# Side-chain swaps in a nanobody against a bacterial HTH arsR-type domain-containing protein

Target sequence: MRPFKHLPLSEFVLERLFYALSDPVRLEIVRLLAELGEASCGELDGGRAKSTMSHHFRVLRDAGLVQTQTIGTTHMNSLRREDLSNRFPGLLETILSQRE

Starting nanobody, numbered sequentially along the chain: QVQLQESGGGLVQPGGSLRLSCAASGFTDPPKTMGWFRQAPGKEREFVAASLVKHSRTNYADSVKGRFTISTDNAKNTVYLQMNSLNSGDTAVYYCAASKGLHYYAEREEEYDYWGQGTQVTVSS

Modelled complex:
């Protein structure tokens, strides 16, 4: 299985990041990944359908928030914290420190 | 066949302490989130505390923060609630709940798949 394509840093756009985080499921996924470091889709699905979760992860990857690595047959997800810090210094940390 | 069994409830004087236990059995895979809720007479059930099993993250309702401590014993699939400095406002039926998924705050009842029968805690002089 080949690696997922990752958005180049030059293509990170603030509007797409906000769009990706405007959904409560995607925001929860990001909070969990920040806490856990990495996790599979199955660990993060909360009982939701696979097609729904695939959509959420695609949106998160397309915004530059998440990277996905294939390890054997498992897709492991993690936050692109260094890339986000380079492109938008302090932004992700500020978002994650807020309570809804 | 999945079962959550609470124990440790009872009558206690104001300022006293109780420790509730909740044993989880019948799970194919261990629950990922465990929580405690309570329901006082005539009130809706409310969130008390939650823990991400095998992780350090916990969350507490403001009304119990600093007085209650949730903990887990992963080897026994058991979650505990240590309740200190009890007052009359803590009188309620306490329910253990479990989720197969991870939930960051874990405060909402719909996030939980399984529920115990409840154990009564009564705080009175």
């Amino acid at each position: 299985m080949r690696p997922f394509k990752h958005l180049p840093l030059s293509e990170f756009v603030l509007e797409r990041l906000f769009y990706a985080l405007s959904d409560p499921v995607r925001l929860e996924i990001v909070r969990l990944l920040a806490e856990l470091g990495e996790a599979s889709c199955g660990e993060l699905d909360g009982g939701r359908a696979k097609s729904t979760m695939s959509h959420h992860f695609r949106v998160l990857r397309d915004a530059g928030l998440v990277q996905t690595q294939t390890i054997g047959t498992t897709h492991m997800n993690s936050l692109r914290r260094e890339d986000l810090s380079n492109r938008f210094p302090g932004l992700l940390e500020t978002i994650l420190s807020q309570r809804e | 066949q999945v079962q959550l069994q609470e124990s440790g409830g009872g009558l206690v004087q104001p300022g006293g302490s109780l420790r509730l236990s909740c044993a989880a059995s019948g799970f194919t895979d261990p629950p990922k989130t465990m929580g405690w809720f309570r329901q006082a007479p005539g009130k809706e059930r409310e969130f008390v505390a939650a823990s991400l099993v095998k992780h350090s993250r916990t969350n507490y309702a403001d009304s119990v923060k600093g007085r209650f401590t949730i903990s887990t014993d992963n080897a026994k699939n058991t979650v505990y609630l240590q309740m200190n400095s009890l007052n009359s406002g803590d009188t309620a039926v306490y329910y253990c709940a479990a989720s197969k998924g991870l939930h960051y705050y874990a405060e909402r009842e719909e996030e939980y798949d399984y529920w115990g029968q409840g154990t009564q805690v009564t705080v009175s002089s």

Every structure and binding outcome here is predicted by computation, and none is measured.

## Design 1: Y104T and E111P

Both swaps fall in the nanobody's CDR3. Y104 rests against the target's R31 and L32 and makes a backbone hydrogen bond to E28, while E111 sits near the like charge of that same E28.

The pair is predicted to impair binding severely, so the starting sequence remains the working design. No reliable binding arrangement emerges. Any relief from charge repulsion may be outweighed by losing the aromatic ring or by proline constraining the loop.

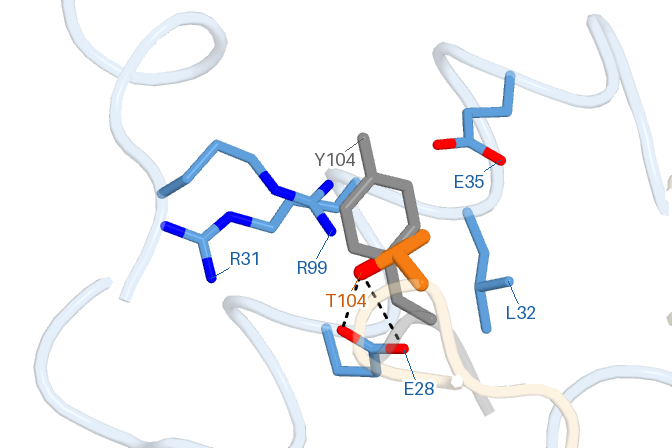
Y104T near target E28, R31 and L32, with the old side chain gray, the new one orange and target residues blue. Here and below, any dashes link polar atoms that lie close in one sampled model; the discussion ignores those that don't recur across predictions.

## Design 2: Y104R and Y105W

Y104, lying on the target's R31 and L32, becomes arginine. Its CDR3 neighbor Y105, which leans on target R99, becomes tryptophan.

The modelled interaction gets much weaker, and both swaps are dropped. The nanobody's placement is now uncertain. Arginine could be repelled by target R31, and tryptophan may be too bulky.

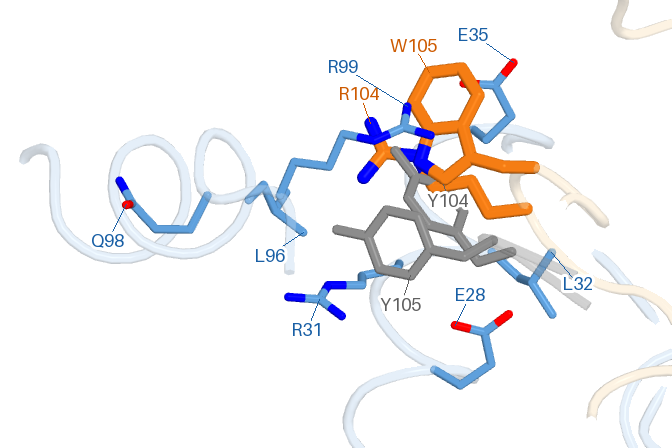
Y104R and Y105W with target E28, R31, L32 and R99.

## Design 3: R57N and Y105Q

In CDR2, R57 lies against the target's E35; in CDR3, Y105 lies against target R99. Each becomes a neutral amide.

This design badly underperforms in silico and is set aside. It has no dependable docked structure, but the swaps remove a positive charge beside an acid and a ring beside an arginine, both plausible losses.

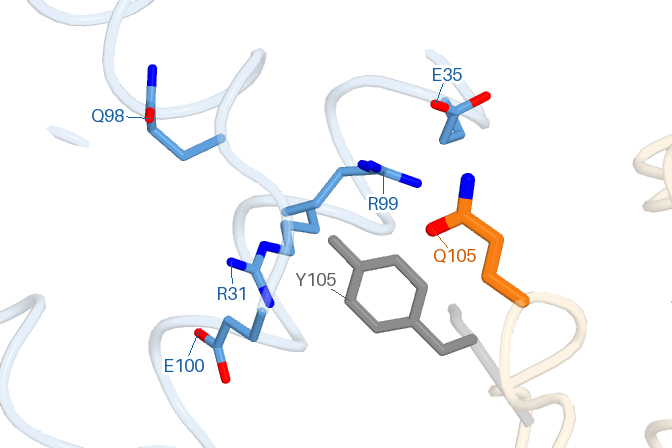
Y105Q with target R31, E35 and R99.

## Design 4: L52H and E107I

L52 in CDR2 only grazes the target's L32, whereas E107 in CDR3 forms a salt bridge with target R99.

The variant is predicted to bind far more weakly and is not kept. Its position on the target is unresolved. Isoleucine cannot make the salt bridge, a likely cost, though the more polar histidine may contribute.

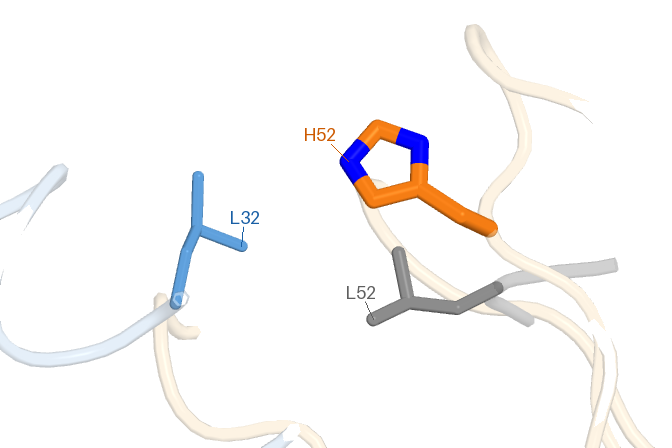
L52H beside target L32.

## Design 5: L52I and Y104E

L52, in light contact with target L32, becomes its isomer. Y104, which covers target R31 and L32, becomes an acid.

Predicted binding falls sharply, leaving the working design in place. With no trustworthy complex to inspect, one guess is that glutamate covers leucine poorly and is repelled by the target's E28.

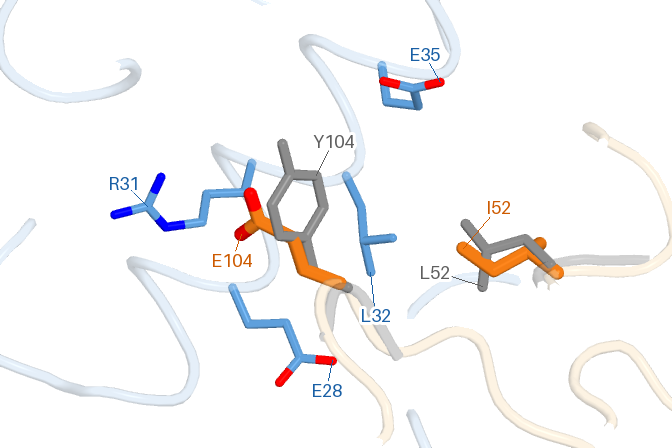
Y104E and L52I laid onto the earlier design's pose, with target E28, R31, L32 and E35.

## Design 6: K32F and Y105R

The nanobody's K32, in CDR1, just reaches the target's E43. Y105 sits against target R99.

Together the swaps make the modelled interaction much weaker, and neither stays. No clear binding mode is found. One positive charge is taken from beside an acid and another is put beside an arginine, so both may be electrostatic mismatches.

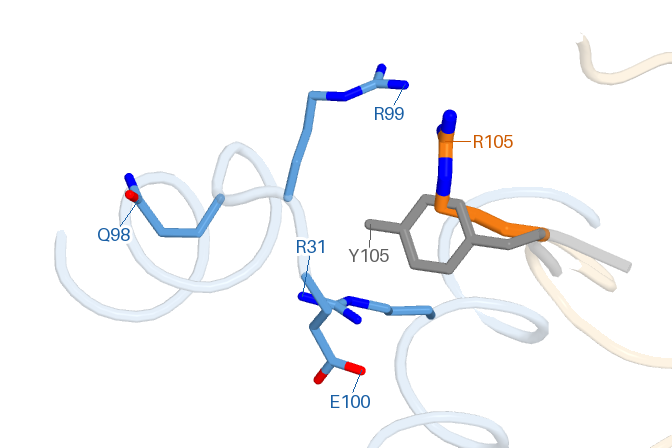
Y105R with target R31, Q98, R99 and E100.

## Design 7: L52V and N59K

These CDR2 residues are peripheral: L52 brushes target L32, and N59 brushes target R99.

The pair is predicted to impair binding greatly and is discarded. The docking becomes unreliable, which such light contacts do not readily explain. Lysine might repel target R99, or L52 might help support the nanobody's loops.

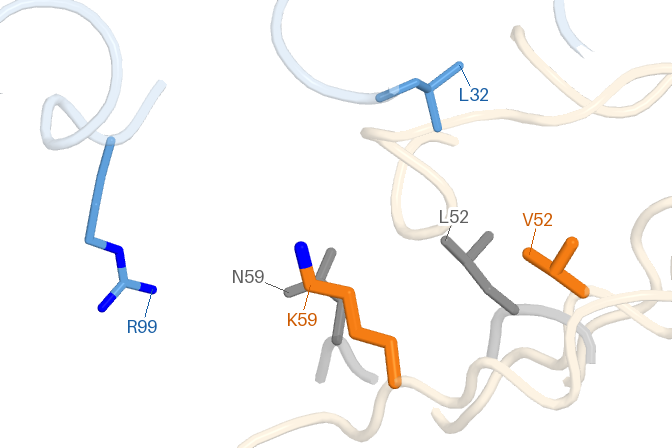
N59K and L52V with target L32 and R99.

## Design 8: H103F and Y105S

Within CDR3, H103 makes glancing contact with the target's E28 and G46, and Y105 rests on target R99.

The working design far outperforms this one in silico and is retained. The variant has no well-defined place on the target. Serine may be too small to stand in for the ring, but phenylalanine's share in the result is unknown.

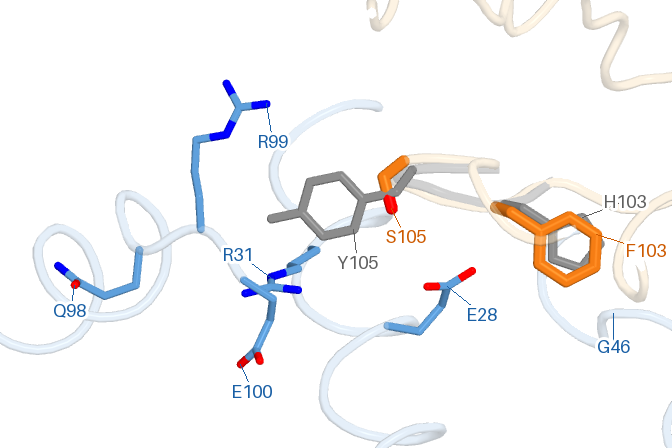
H103F and Y105S with target E28, R31, G46 and R99.

## Design 9: N59Y and L102R

N59 in CDR2 lies at the fringe of target R99. L102 in CDR3 makes a hydrophobic contact with target L32.

Binding is predicted to be much weaker, so the swaps go no further. The complex is too uncertain to read contacts from. Arginine's charge may suit the leucine surface poorly, and the added tyrosine could also crowd the interface.

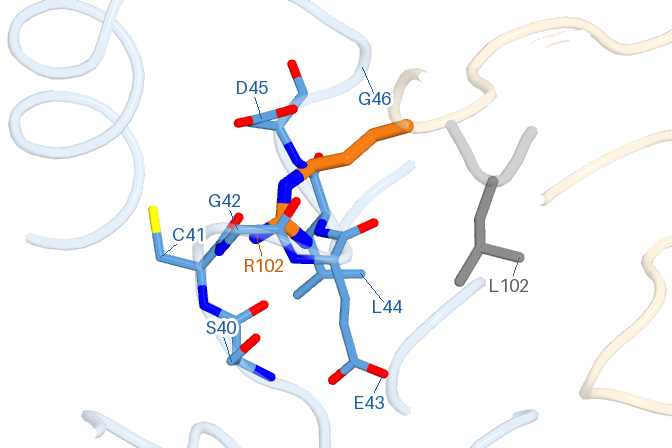
L102R laid onto the earlier design's pose, with target residues S40 through G46.

## Design 10: Y105E and E107Q

Both CDR3 residues engage the target's R99, Y105 through packing and E107 through a salt bridge. The swaps in effect move the negative charge two positions along.

The modelled interaction gets weaker, and the working design stands. No convincing bound structure results, suggesting that a relocated acid cannot replace the original ring and salt bridge.

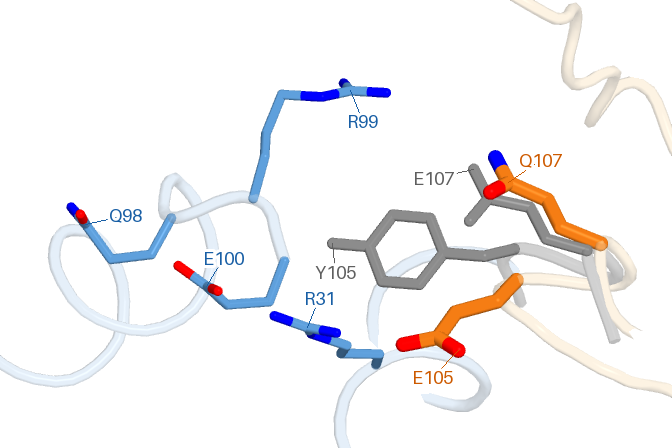
Y105E and E107Q with target R31, Q98, R99 and E100.

## Design 11: H55A and Y105F

H55 in CDR2, which rests on target L36, is cut back to alanine. Y105, against target R99, loses its hydroxyl.

Predicted binding is essentially unchanged, and the swaps are not adopted. A55 only skims the target's E35 and L36, while F105 lies against both R31 and R99. The hydroxyl appears dispensable, although a gain at one position could mask a loss at the other.

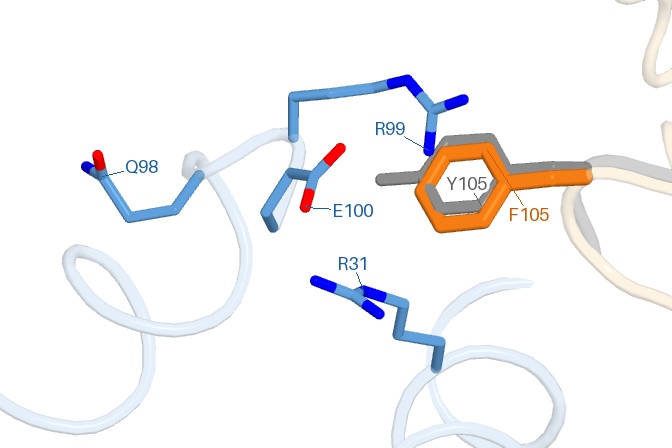
Y105F with target R31, Q98, R99 and E100.

## Design 12: L102G and Y105F

L102 gives up the side chain that meets target L32, and Y105, on target R99, again becomes phenylalanine.

This combination underperforms heavily in silico and is dropped, with no credible docked arrangement. Since Y105F was tolerated in design 11, suspicion falls on glycine, which removes hydrophobic surface and may loosen CDR3.

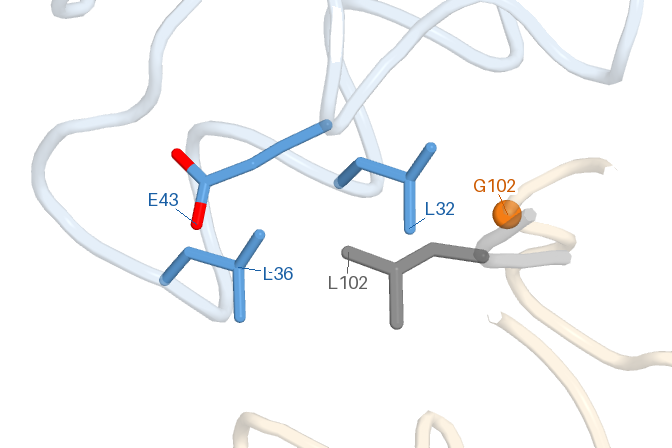
L102G with target L32, L36 and E43.

## Design 13: Y104F and E107L

Y104 keeps the ring that meets target R31 and L32 but sheds its hydroxyl. E107, the salt-bridge partner of target R99, turns hydrophobic.

The variant is predicted to bind far more weakly and is left behind. Its binding mode is undetermined. The lost salt bridge is a shared suspect with design 4, though the tyrosine hydroxyl may matter too.

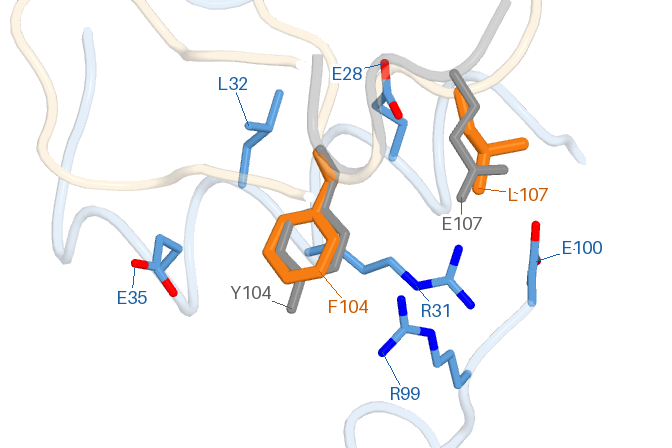
Y104F and E107L with target E28, R31, L32 and R99.

## Design 14: K32I and Y104R

The nanobody's K32, at the edge of target E43, becomes isoleucine. Y104, on target R31 and L32, becomes arginine.

A large drop in predicted binding leaves the working design as it is. The nanobody finds no definite seat, as with Y104R in design 2. That recurrence hints that arginine fits poorly here, without clearing K32I.

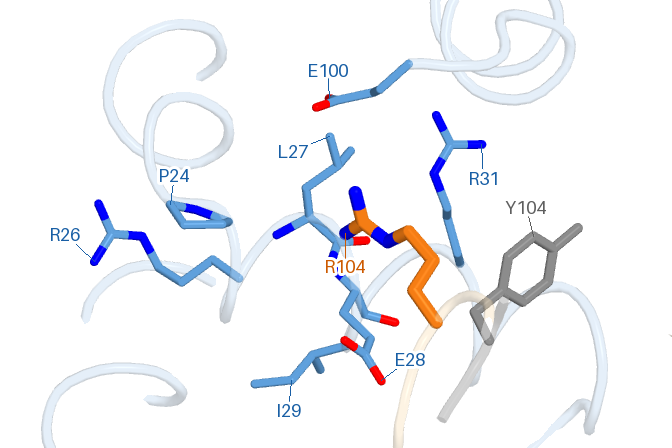
Y104R laid onto the earlier design's pose, with target L27, E28, I29 and R31.

## Design 15: K32E and H55K

The charge of the nanobody's K32, lightly touching target E43, is reversed. H55, against target L36, becomes lysine.

These swaps are predicted to impair binding and are not carried forward. The nanobody's E32 has no lasting contact, K55 still meets target L36, and R57 gains a salt bridge with target E35. Repulsion between the new acid and target E43 may outweigh that gain.

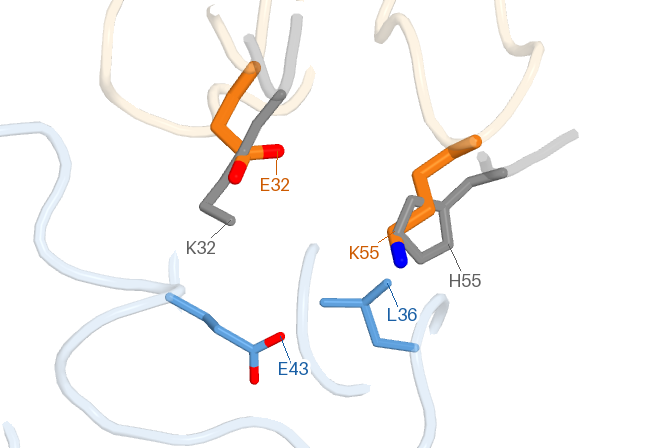
H55K and K32E with target L36 and E43.

## Design 16: R57K and Y105F

R57, against target E35, and Y105, against target R99, each receive a conservative swap.

The modelled interaction gets stronger, and this becomes the working design. K57 keeps the contact with target E35, while F105 reaches both R31 and R99. Preserving the charge and the ring while refining their fit may be what helps. Y105F gave no net gain alongside H55A, so neither swap can take sole credit.

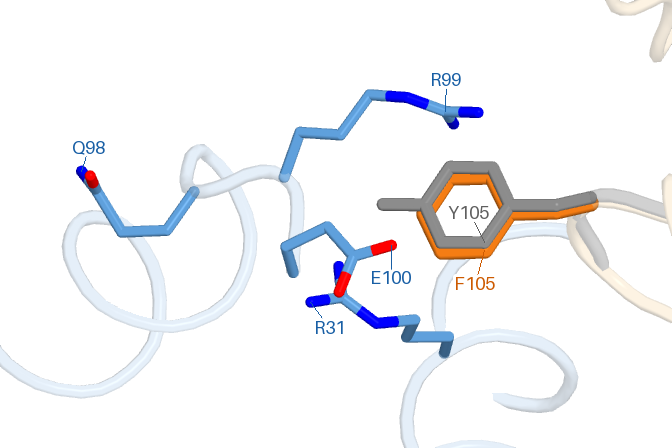
Y105F with target R31, Q98, R99 and E100.

## Design 17: G101K and L102Y

In the working design's CDR3, G101 has no persistent target contact, and L102 rests on the target's L32 and E43.

The pair is predicted to bind more tightly, and both swaps join the working design. K101 forms a salt bridge with target D45, hydrogen bonds to the backbone of G42 and lies against G46. Y102 covers target L32, L36 and E43, with a backbone-to-backbone hydrogen bond to E43. K57 also gains a backbone hydrogen bond to target E35. Added charge pairing and broader packing probably contribute, though their shares cannot be separated.

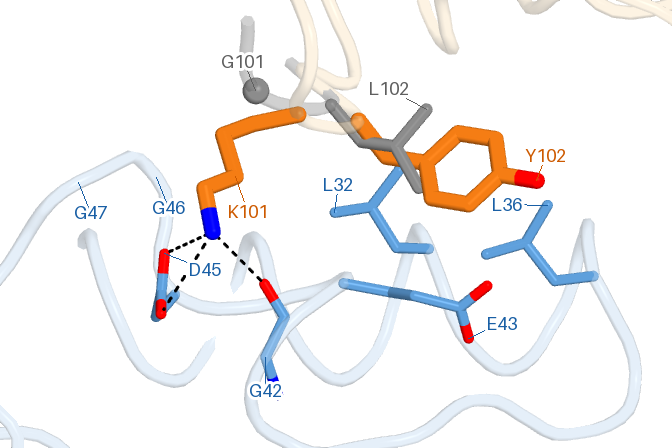
L102Y and G101K with target L32, L36, G42, E43, D45 and G46.

## What this target wants from a binder

Design 17 is the best overall, carrying R57K, G101K, L102Y and Y105F. It far outperforms the starting nanobody in silico, with moderate confidence in the predicted interface.

Final sequence: QVQLQESGGGLVQPGGSLRLSCAASGFTDPPKTMGWFRQAPGKEREFVAASLVKHSKTNYADSVKGRFTISTDNAKNTVYLQMNSLNSGDTAVYYCAASKKYHYFAEREEEYDYWGQGTQVTVSS

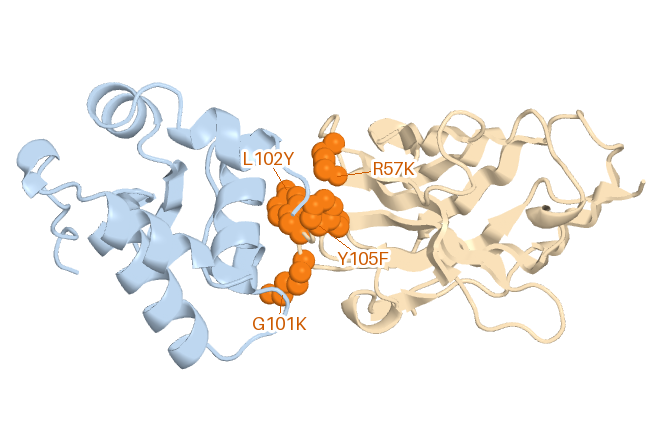
The whole final complex, with the target pale blue, the nanobody pale orange and side chains that differ from the start as orange spheres.

The predictions favor a CDR3 that lays large, uncharged side chains over the target's helical surface. Tyrosine at nanobody position 102 covers target L32 and L36, tyrosine at 104 covers E28, R31 and L32, and phenylalanine at 105 meets R31 and R99.

Around these rings, they favor complementary charges: nanobody K101 for target D45, K57 near target E35, E107 for target R99, and K32, which in the final complex forms a salt bridge with target E43.

They disfavor small or charged residues at nanobody positions 102, 104 and 105, and loss of the charge at 32 or 107. Even conservative swaps at 52 and 104 appear only in designs predicted to bind much more weakly. Because every swap came with a partner, these preferences are inferences from pairs.